The target was prefoldin subunit alpha from Natrinema.

Target sequence: MSQQQLQQLSQELQEIEEQIETLRTNVEAVQQEKTEVDEAIEALDTLETGSTVQMPLGGGAYLRTTIENIDEVIVDLGADYAAEFEEDDAVDTLENKKEHLDDQIDDLNAEIAELETESDELEQQAQQLQQQAMQQQMQGMGQGQPDE

Starting binder sequence: SLITVKFYADGEEESFPVDPSLLFPGPDKTYEVIPLPGPRNTIIAIDKDGNKERKTLRIIKLR

The predicted pose of the binder on its target:
């Protein structure tokens, strides 16, 4: 009875911990994406038409290239689609993306906080069940002892 | 919430979801989506006062 309840609580706690771990990994991924967006905005502030840049090909190889038109910036909109923007509009869109990513981080952290609260409540229930089991053991031991 | 951006490619209509806050910051807006030929789309954002802002996007598929 209480042993079976403790096993159920332990399973629920493990599932919550796994969900929290997944959400924290997602927070880290979104934070990484935000950093990359910041770097893109900074790059757009520095680059001009005619700037020479090293385009990565992968495998540690680069191709020296020249920016043909800084007002043809391609920004990812999601779902494997992007749109072309003039430089100022691209920066605005990237700033809006940062705000969206912040909202995602806030939502993920709120979900983690809810799960952490649930985990704390389940841990308290497990403690209470353990204390009840110990009290029943001590009461059974006291009743089995000779009377005065 | 997401809006559906529609456009025409090779005579066929394609669509994908977009968070409109990427394009039009601020709350309490409604959106009108007008697909155009030449993989383009016009999105009109209408705020609570009836002011309109529009953007015409050239759509690129990334793979």
């Amino acid at each position: 009875m209480s042993q079976q309840q403790l096993q159920q609580l332990s399973q629920e706690l493990q599932e919550i911990e796994e969900q929290i771990e997944t959400l924290r990994t997602n927070v880290e991924a979104v934070q990484q994406e935000k950093t990359e967006v910041d770097e893109a905005i900074e790059a757009l502030d520095t680059l001009e038409t005619g700037s020479t840049v090293q385009m990565p090909l992968g495998g540690g190889a680069y191709l020296r290239t020249t920016i043909e038109n800084i007002d043809e910036v391609i920004v990812d909109l999601g779902a494997d689609y992007a749109a072309e923007f003039e430089e100022d509009d691209a920066v605005d869109t990237l700033e809006n993306k940062k705000e969206h990513l912040d909202d995602q981080i806030d939502d993920l952290n709120a979900e983690i906080a809810e799960l952490e609260t649930e985990s704390d409540e389940l841990e308290q229930q497990a403690q209470q069940l353990q204390q009840q089991a110990m009290q029943q053991q001590m009461q059974g031991m006291g009743q089995g002892q000779p009377d005065e | 919430s997401l809006i559906t951006v529609k456009f025409y490619a090779d005579g066929e209509e394609e669509s994908f979801p977009v968070d409109p806050s990427l394009l039009f910051p601020g709350p309490d807006k409604t959106y009108e989506v007008i697909p155009l030929p030449g993989p383009r789309n016009t999105i009109i954002a209408i705020d609570k006062d009836g002011n309109k802002e529009r953007k015409t996007l050239r759509i690129i598929k990334l793979r």

The structures and binding changes described here were predicted by computation, not observed in an experiment.

Trial 1 introduced L22F+L57I into the starting binder, and the modelled interaction became much weaker. In a binder loop, F22 kept the backbone hydrogen bond to target N96 and the contact with K97, and also reached H100. On binder strand 5, L57 had rested against target A83 and F85, whereas the β-branched isoleucine met only A83. Losing the aromatic partner may have been costly, but the two substitutions were not tested separately. The starting design remained the parent, the best so far and the basis for the next trial.

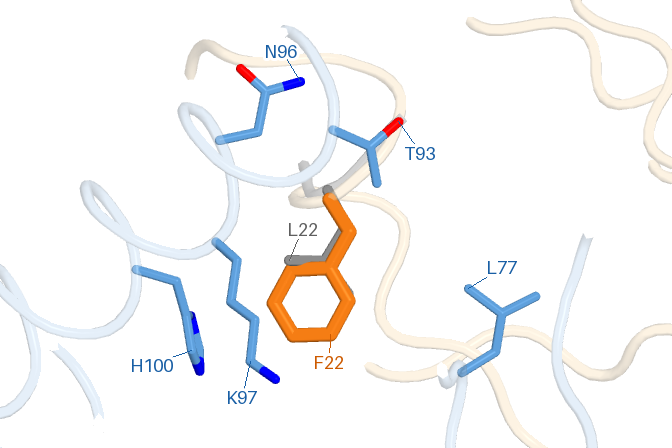
Binder substitution L22F, with the old side chain in gray, the new one in orange, and target L77, T93, N96, K97 and H100 in blue. Each close-up shows one of several predicted models, with close polar atoms joined by dashes; the description keeps to bonds found in a majority of the models.

In trial 2, F16Y+K61Q lowered predicted affinity sharply. F16, on binder strand 2, had lain against target L77, A79 and Y81, but tyrosine retained only Y81. On strand 5, glutamine at 61 touched target Y81 just as lysine had. The lost contacts point to position 16, where a hydroxyl may be poorly suited to the largely nonpolar surroundings.

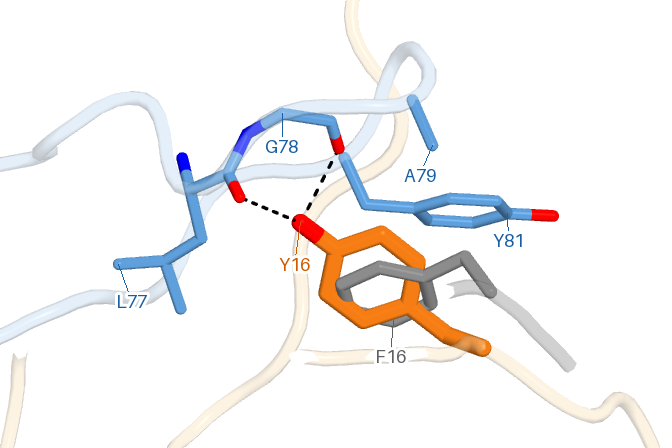
Binder F16Y beside target L77, G78, A79 and Y81.

Trial 3, D19E, was favored by the calculation. The aspartate in this binder loop had both touched target H100 and formed a hydrogen bond with it. Glutamate, longer by a methylene, stayed against the histidine without that bond. Its extra reach may have allowed a more comfortable fit, although the contacts alone did not explain the gain. This design became the parent.

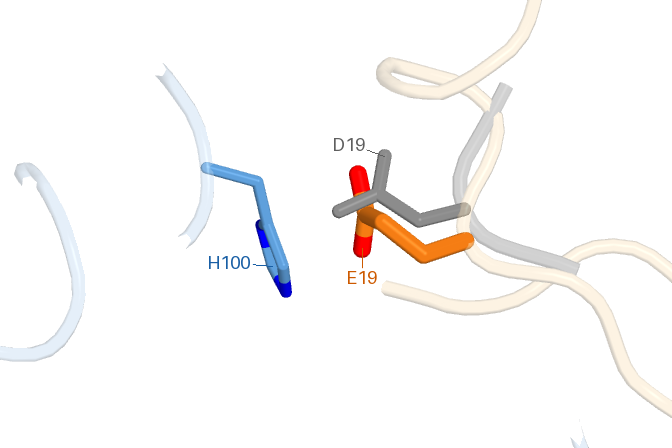
Binder D19E beside target H100.

With F7Y+F16W in trial 4, the modelled interaction grew weaker. Y7, on binder strand 1, preserved the contact with target Y81 and added a hydrogen bond to it. W16 still met target L77 and Y81 and bonded to the backbone of G78, while binder L22 gained contact with target H100. The new hydrogen bonds may not have repaid the cost of removing polar groups from water or accommodating larger side chains.

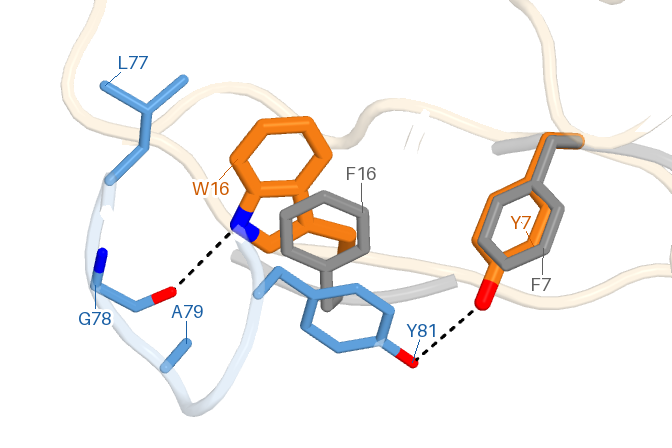
Binder F7Y+F16W with target L77, G78, A79 and Y81.

Trial 5 combined L23Q+I60N and was strongly disfavored by the calculation. In the parent, loop residue L23 leaned on target F85. I60, on binder strand 5, lay against target I74 and E84 while its backbone paired with A82. The variant could not be placed reliably on the target, so its contacts were unknown. Exchanging hydrophobic side chains for amides plausibly removed important nonpolar contact, though the share of each was unresolved.

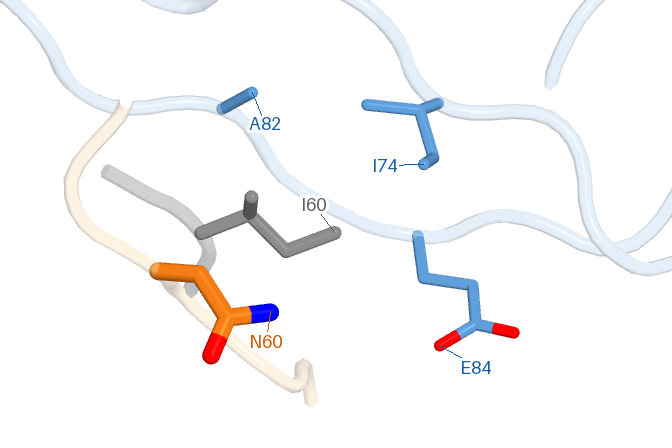
Binder I60N near target I74, A82 and E84.

In trial 6, N41V+R58E raised predicted affinity. Position 41, on binder strand 4, had no persistent contact with the target as either residue. On strand 5, R58 had formed a backbone hydrogen bond and a salt bridge with target E84. Glutamate kept the backbone bond but put a negative charge near another, which would ordinarily be unfavorable. The contacts therefore did not account for the improvement, and neither substitution could be credited alone. Both were carried forward with D19E in the new parent.

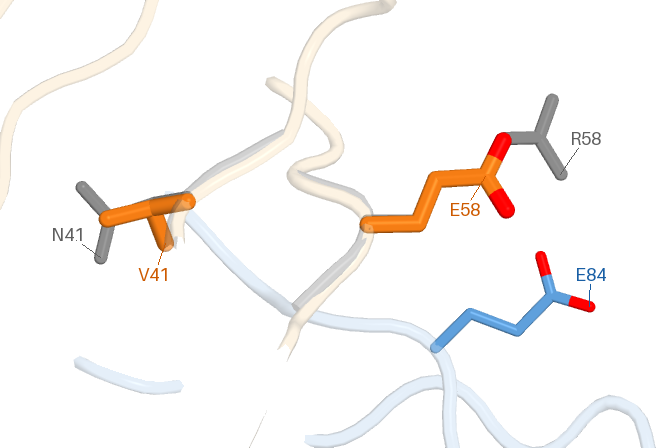
Binder N41V+R58E, shown with target E84.

Trial 7, E58M, left predicted affinity essentially unchanged, and the parent was kept. Methionine removed the like-charge pairing with target E84 and preserved the backbone hydrogen bond. This suggested that the repulsion cost little, and that the main chain mattered more here than the charge.

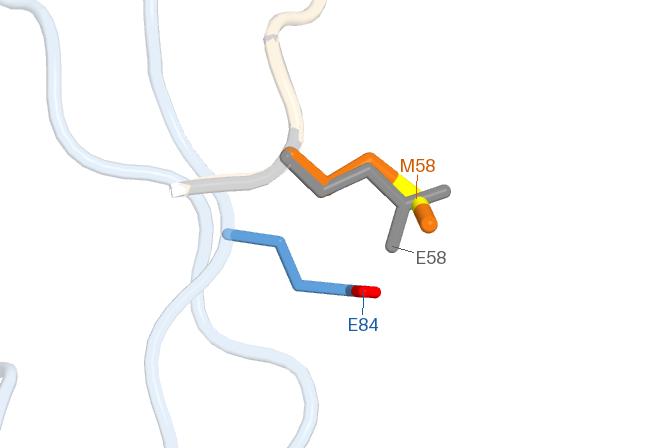
Binder E58M beside target E84.

K61E, in trial 8, was neither favored nor disfavored by the calculation. Glutamate lay against target Y81 as lysine had, and binder I59 gained contact with the same ring. Both lysine and glutamate have methylene groups that can rest on an aromatic surface, which may be why reversing the charge was tolerated. The parent retained K61.

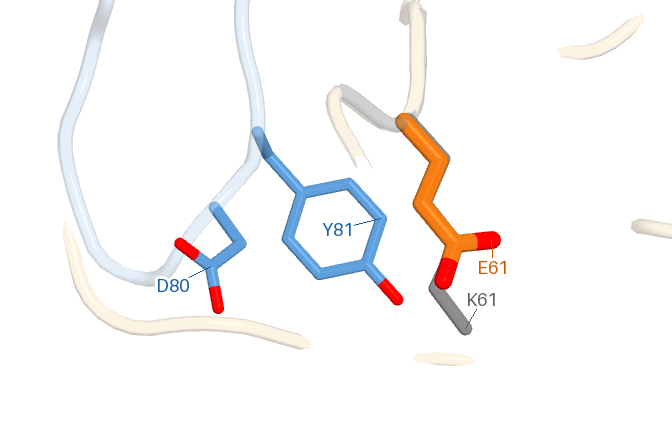
Binder K61E with target D80 and Y81.

Trial 9 paired L23F+L62N, and predicted affinity fell. F23 kept the contact with target F85 and extended to L77 and T93. L62, in the loop after binder strand 5, had nestled among target D76, D80, Y81 and A82, but asparagine kept only the backbone hydrogen bond to D80. Elsewhere, binder P17 and L57 lost touch with target A79 and A83, respectively, while binder I59 gained target Y81. Loss of the leucine's packing was a plausible cause, although the larger ring at 23 could also have disturbed the fit.

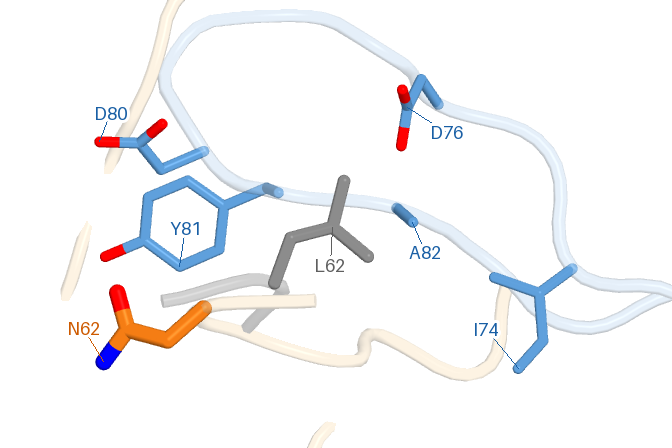
Binder L62N among target I74, D76, D80, Y81 and A82.

In trial 10, F16S alone made the modelled interaction far weaker. Serine still touched target Y81 but no longer reached L77, and a new contact between binder I59 and target Y81 did not compensate. This substitution isolated the importance of position 16. A small polar side chain apparently could not cover the hydrophobic surface spanned by the phenyl ring.

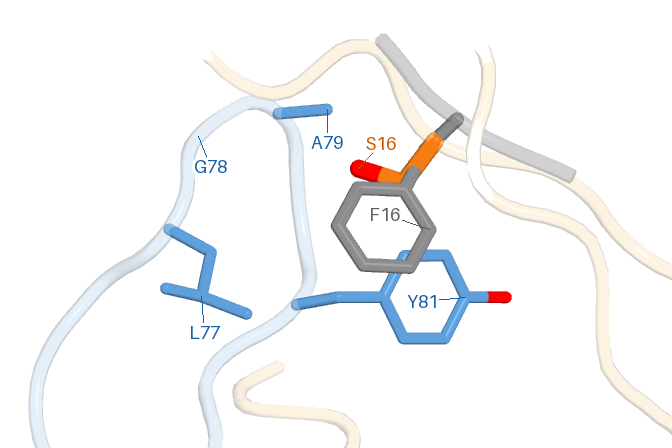
Binder F16S with target L77, G78, A79 and Y81.

Trial 11 was the reversion E19D, which the calculation disfavored. Aspartate recovered its hydrogen bond to target H100 but lacked glutamate's packing against it, while binder I59 again met target Y81. The result agreed with trial 3: in both backgrounds the longer acid was preferred, even though the shorter one made the hydrogen bond.

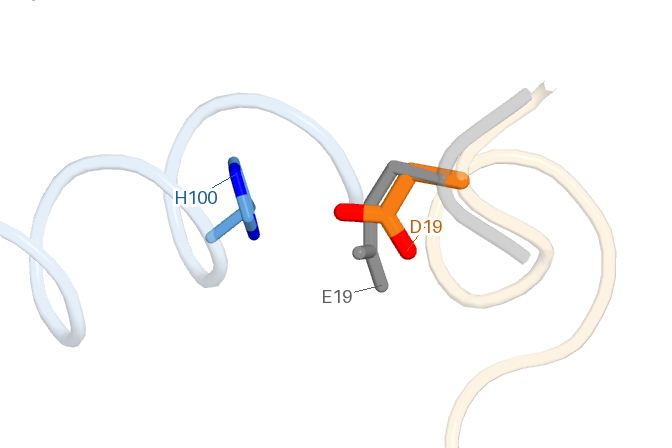
Binder E19D next to target H100.

After K61H in trial 12, the modelled interaction was about as strong as before. Histidine maintained the contact with target Y81 and added one with D80. The wider footprint brought no evident benefit, consistent with a tolerant position, and the substitution was not kept.

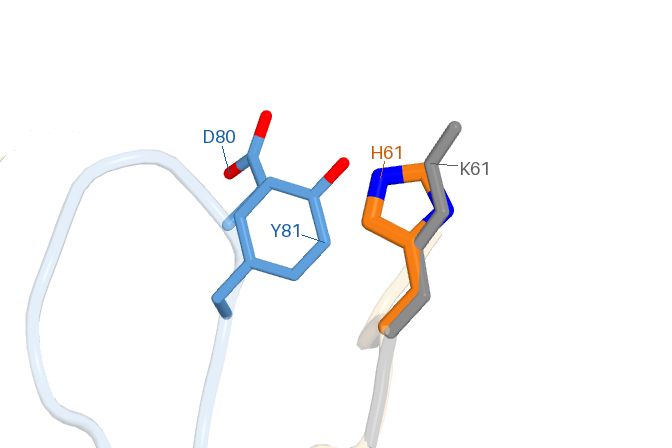
Binder K61H beside target D80 and Y81.

Trial 13, I59V, made no appreciable difference to predicted affinity. This strand 5 isoleucine only grazed target Y81, A82 and A83, and the smaller valine brushed Y81 and A82. A salt bridge also appeared between binder R63 and target D80. With so little contact at 59, there was probably little to lose by trimming it. The parent stood.

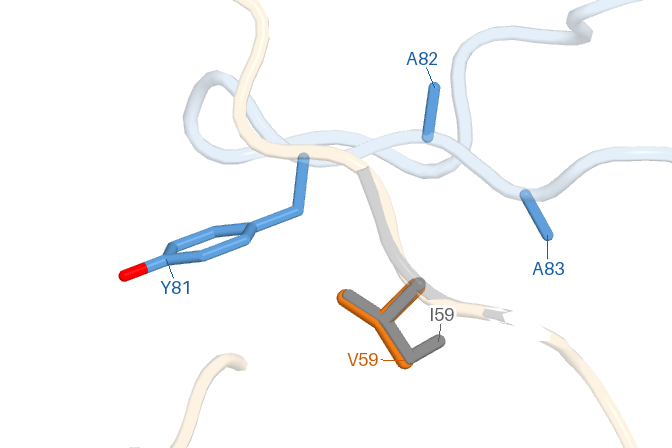
Binder I59V near target Y81, A82 and A83.

In trial 14, E14W+F16I weakened the modelled interaction. On binder strand 2, E14 had formed a hydrogen bond with target Y81, which tryptophan merely skimmed. I16 touched target A79 and Y81 but gave up L77. That loss echoed trials 2 and 10 and suggested that hydrophobicity without the shape of phenylalanine was insufficient, though this pair did not separate the two positions.

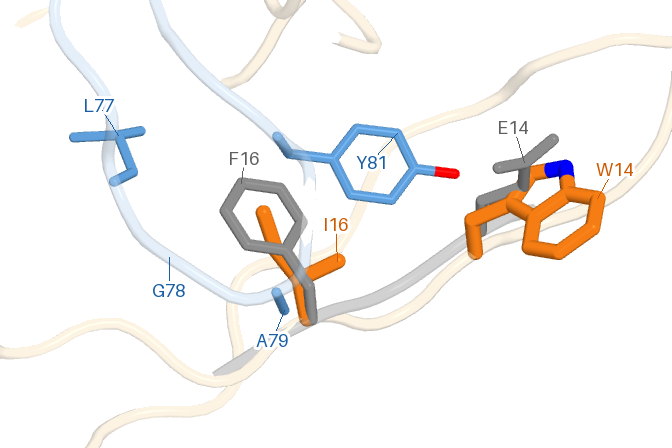
Binder E14W+F16I with target L77, G78, A79 and Y81.

With P39N in trial 15, predicted affinity held steady. Neither residue in this binder loop engaged the target consistently, and although binder I59 gained contact with target Y81, releasing the proline's backbone constraint had no clear consequence. The parent was unchanged.

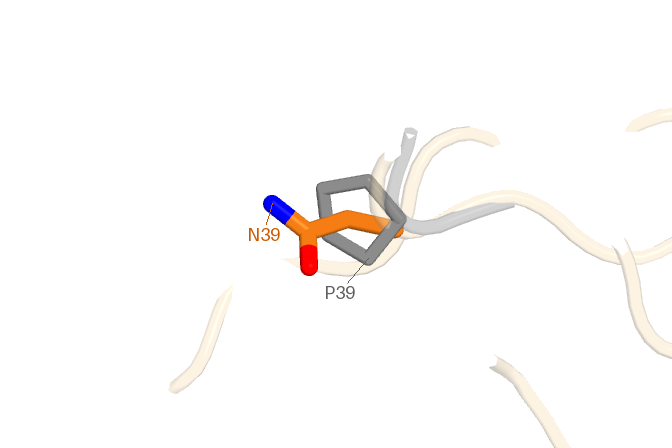
Binder P39N, with no target residue near enough to be drawn.

Trial 16 joined I59V+R63E, and the calculation was indifferent. Valine this time settled against target Y81, which isoleucine had only brushed. At the binder's C terminus, glutamate lost arginine's marginal contact with target D80. Together with trial 13, this suggested that neither side chain contributed much, and neither substitution was retained.

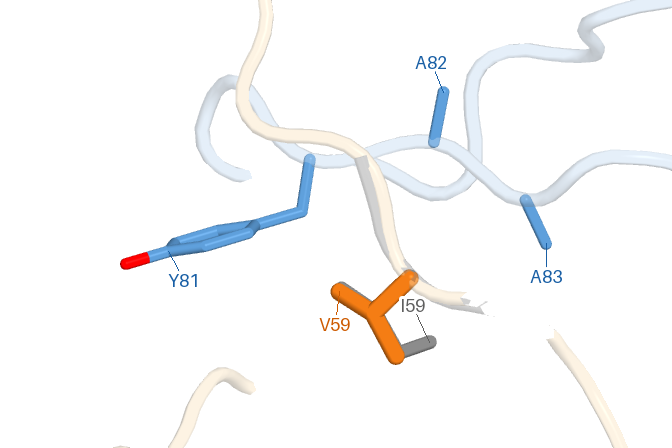
Binder I59V alongside target Y81, A82 and A83.

T30K, in trial 17, left the modelled interaction much as it was. On binder strand 3, neither threonine nor lysine made lasting contact with the target, so the added charge presumably had no partner there. It was not carried forward.

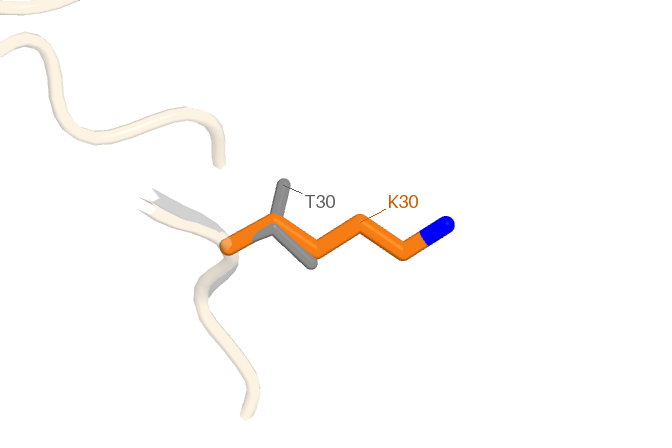
Binder T30K, with no target residue close enough to show.

Trial 18 introduced E14V, and predicted affinity stayed about level. Valine gave up the hydrogen bond to target Y81 and scarcely reached the ring, while binder I59 gained contact with it. The bond thus seemed dispensable, making F16I the likelier source of the decline in trial 14, although a penalty from tryptophan's bulk could not be excluded. The parent kept E14.

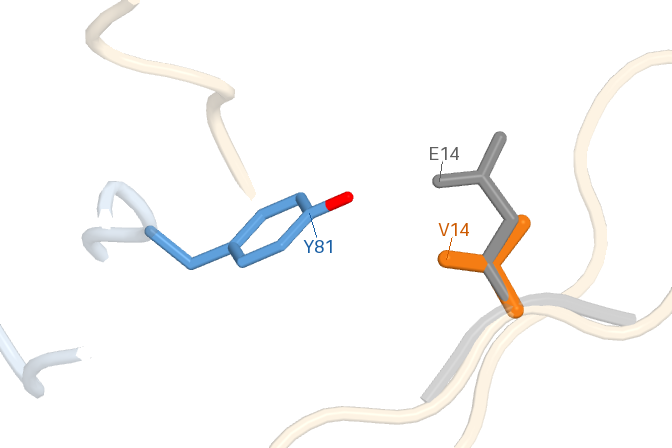
Binder E14V beside target Y81.

The best design overall was the parent established in trial 6, carrying D19E+N41V+R58E. Its predicted affinity was far higher than that of the starting binder, and its interface was modelled with confidence.

Final binder sequence: SLITVKFYADGEEESFPVEPSLLFPGPDKTYEVIPLPGPRVTIIAIDKDGNKERKTLEIIKLR

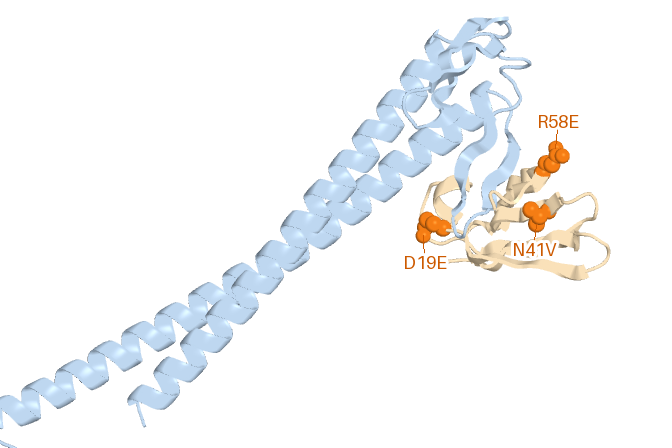
The whole final complex, with the target in pale blue, the binder in pale orange, and the side chains changed by D19E+N41V+R58E as orange spheres.

For this target, the predictions favored a binder that paired its backbone with an exposed strand and flanked that pairing with hydrophobic side chains. Binder positions 58, 60 and 62 formed main-chain hydrogen bonds with target E84, A82 and D80, respectively. The clearest side-chain requirement was phenylalanine at binder 16, spanning target L77 and Y81, since every design that replaced it fared worse. Paired substitutions gave less direct support for keeping binder F7 against target Y81, L23 and L57 against target F85, I60 against target I74, and L62 among target D76, D80, Y81 and A82.

Along the target helix, the calculation preferred glutamate to aspartate at binder 19, opposite target H100, with binder L22 bonding through its backbone to target N96. Binder V41 and E58 were favored as a pair, although methionine served about as well at 58. Binder positions 14, 30, 39, 59, 61 and 63 each tolerated a change without clear gain. The predictions argued against placing small or polar residues at the hydrophobic positions, and against assuming that a larger ring or an extra hydrogen bond would strengthen the interaction.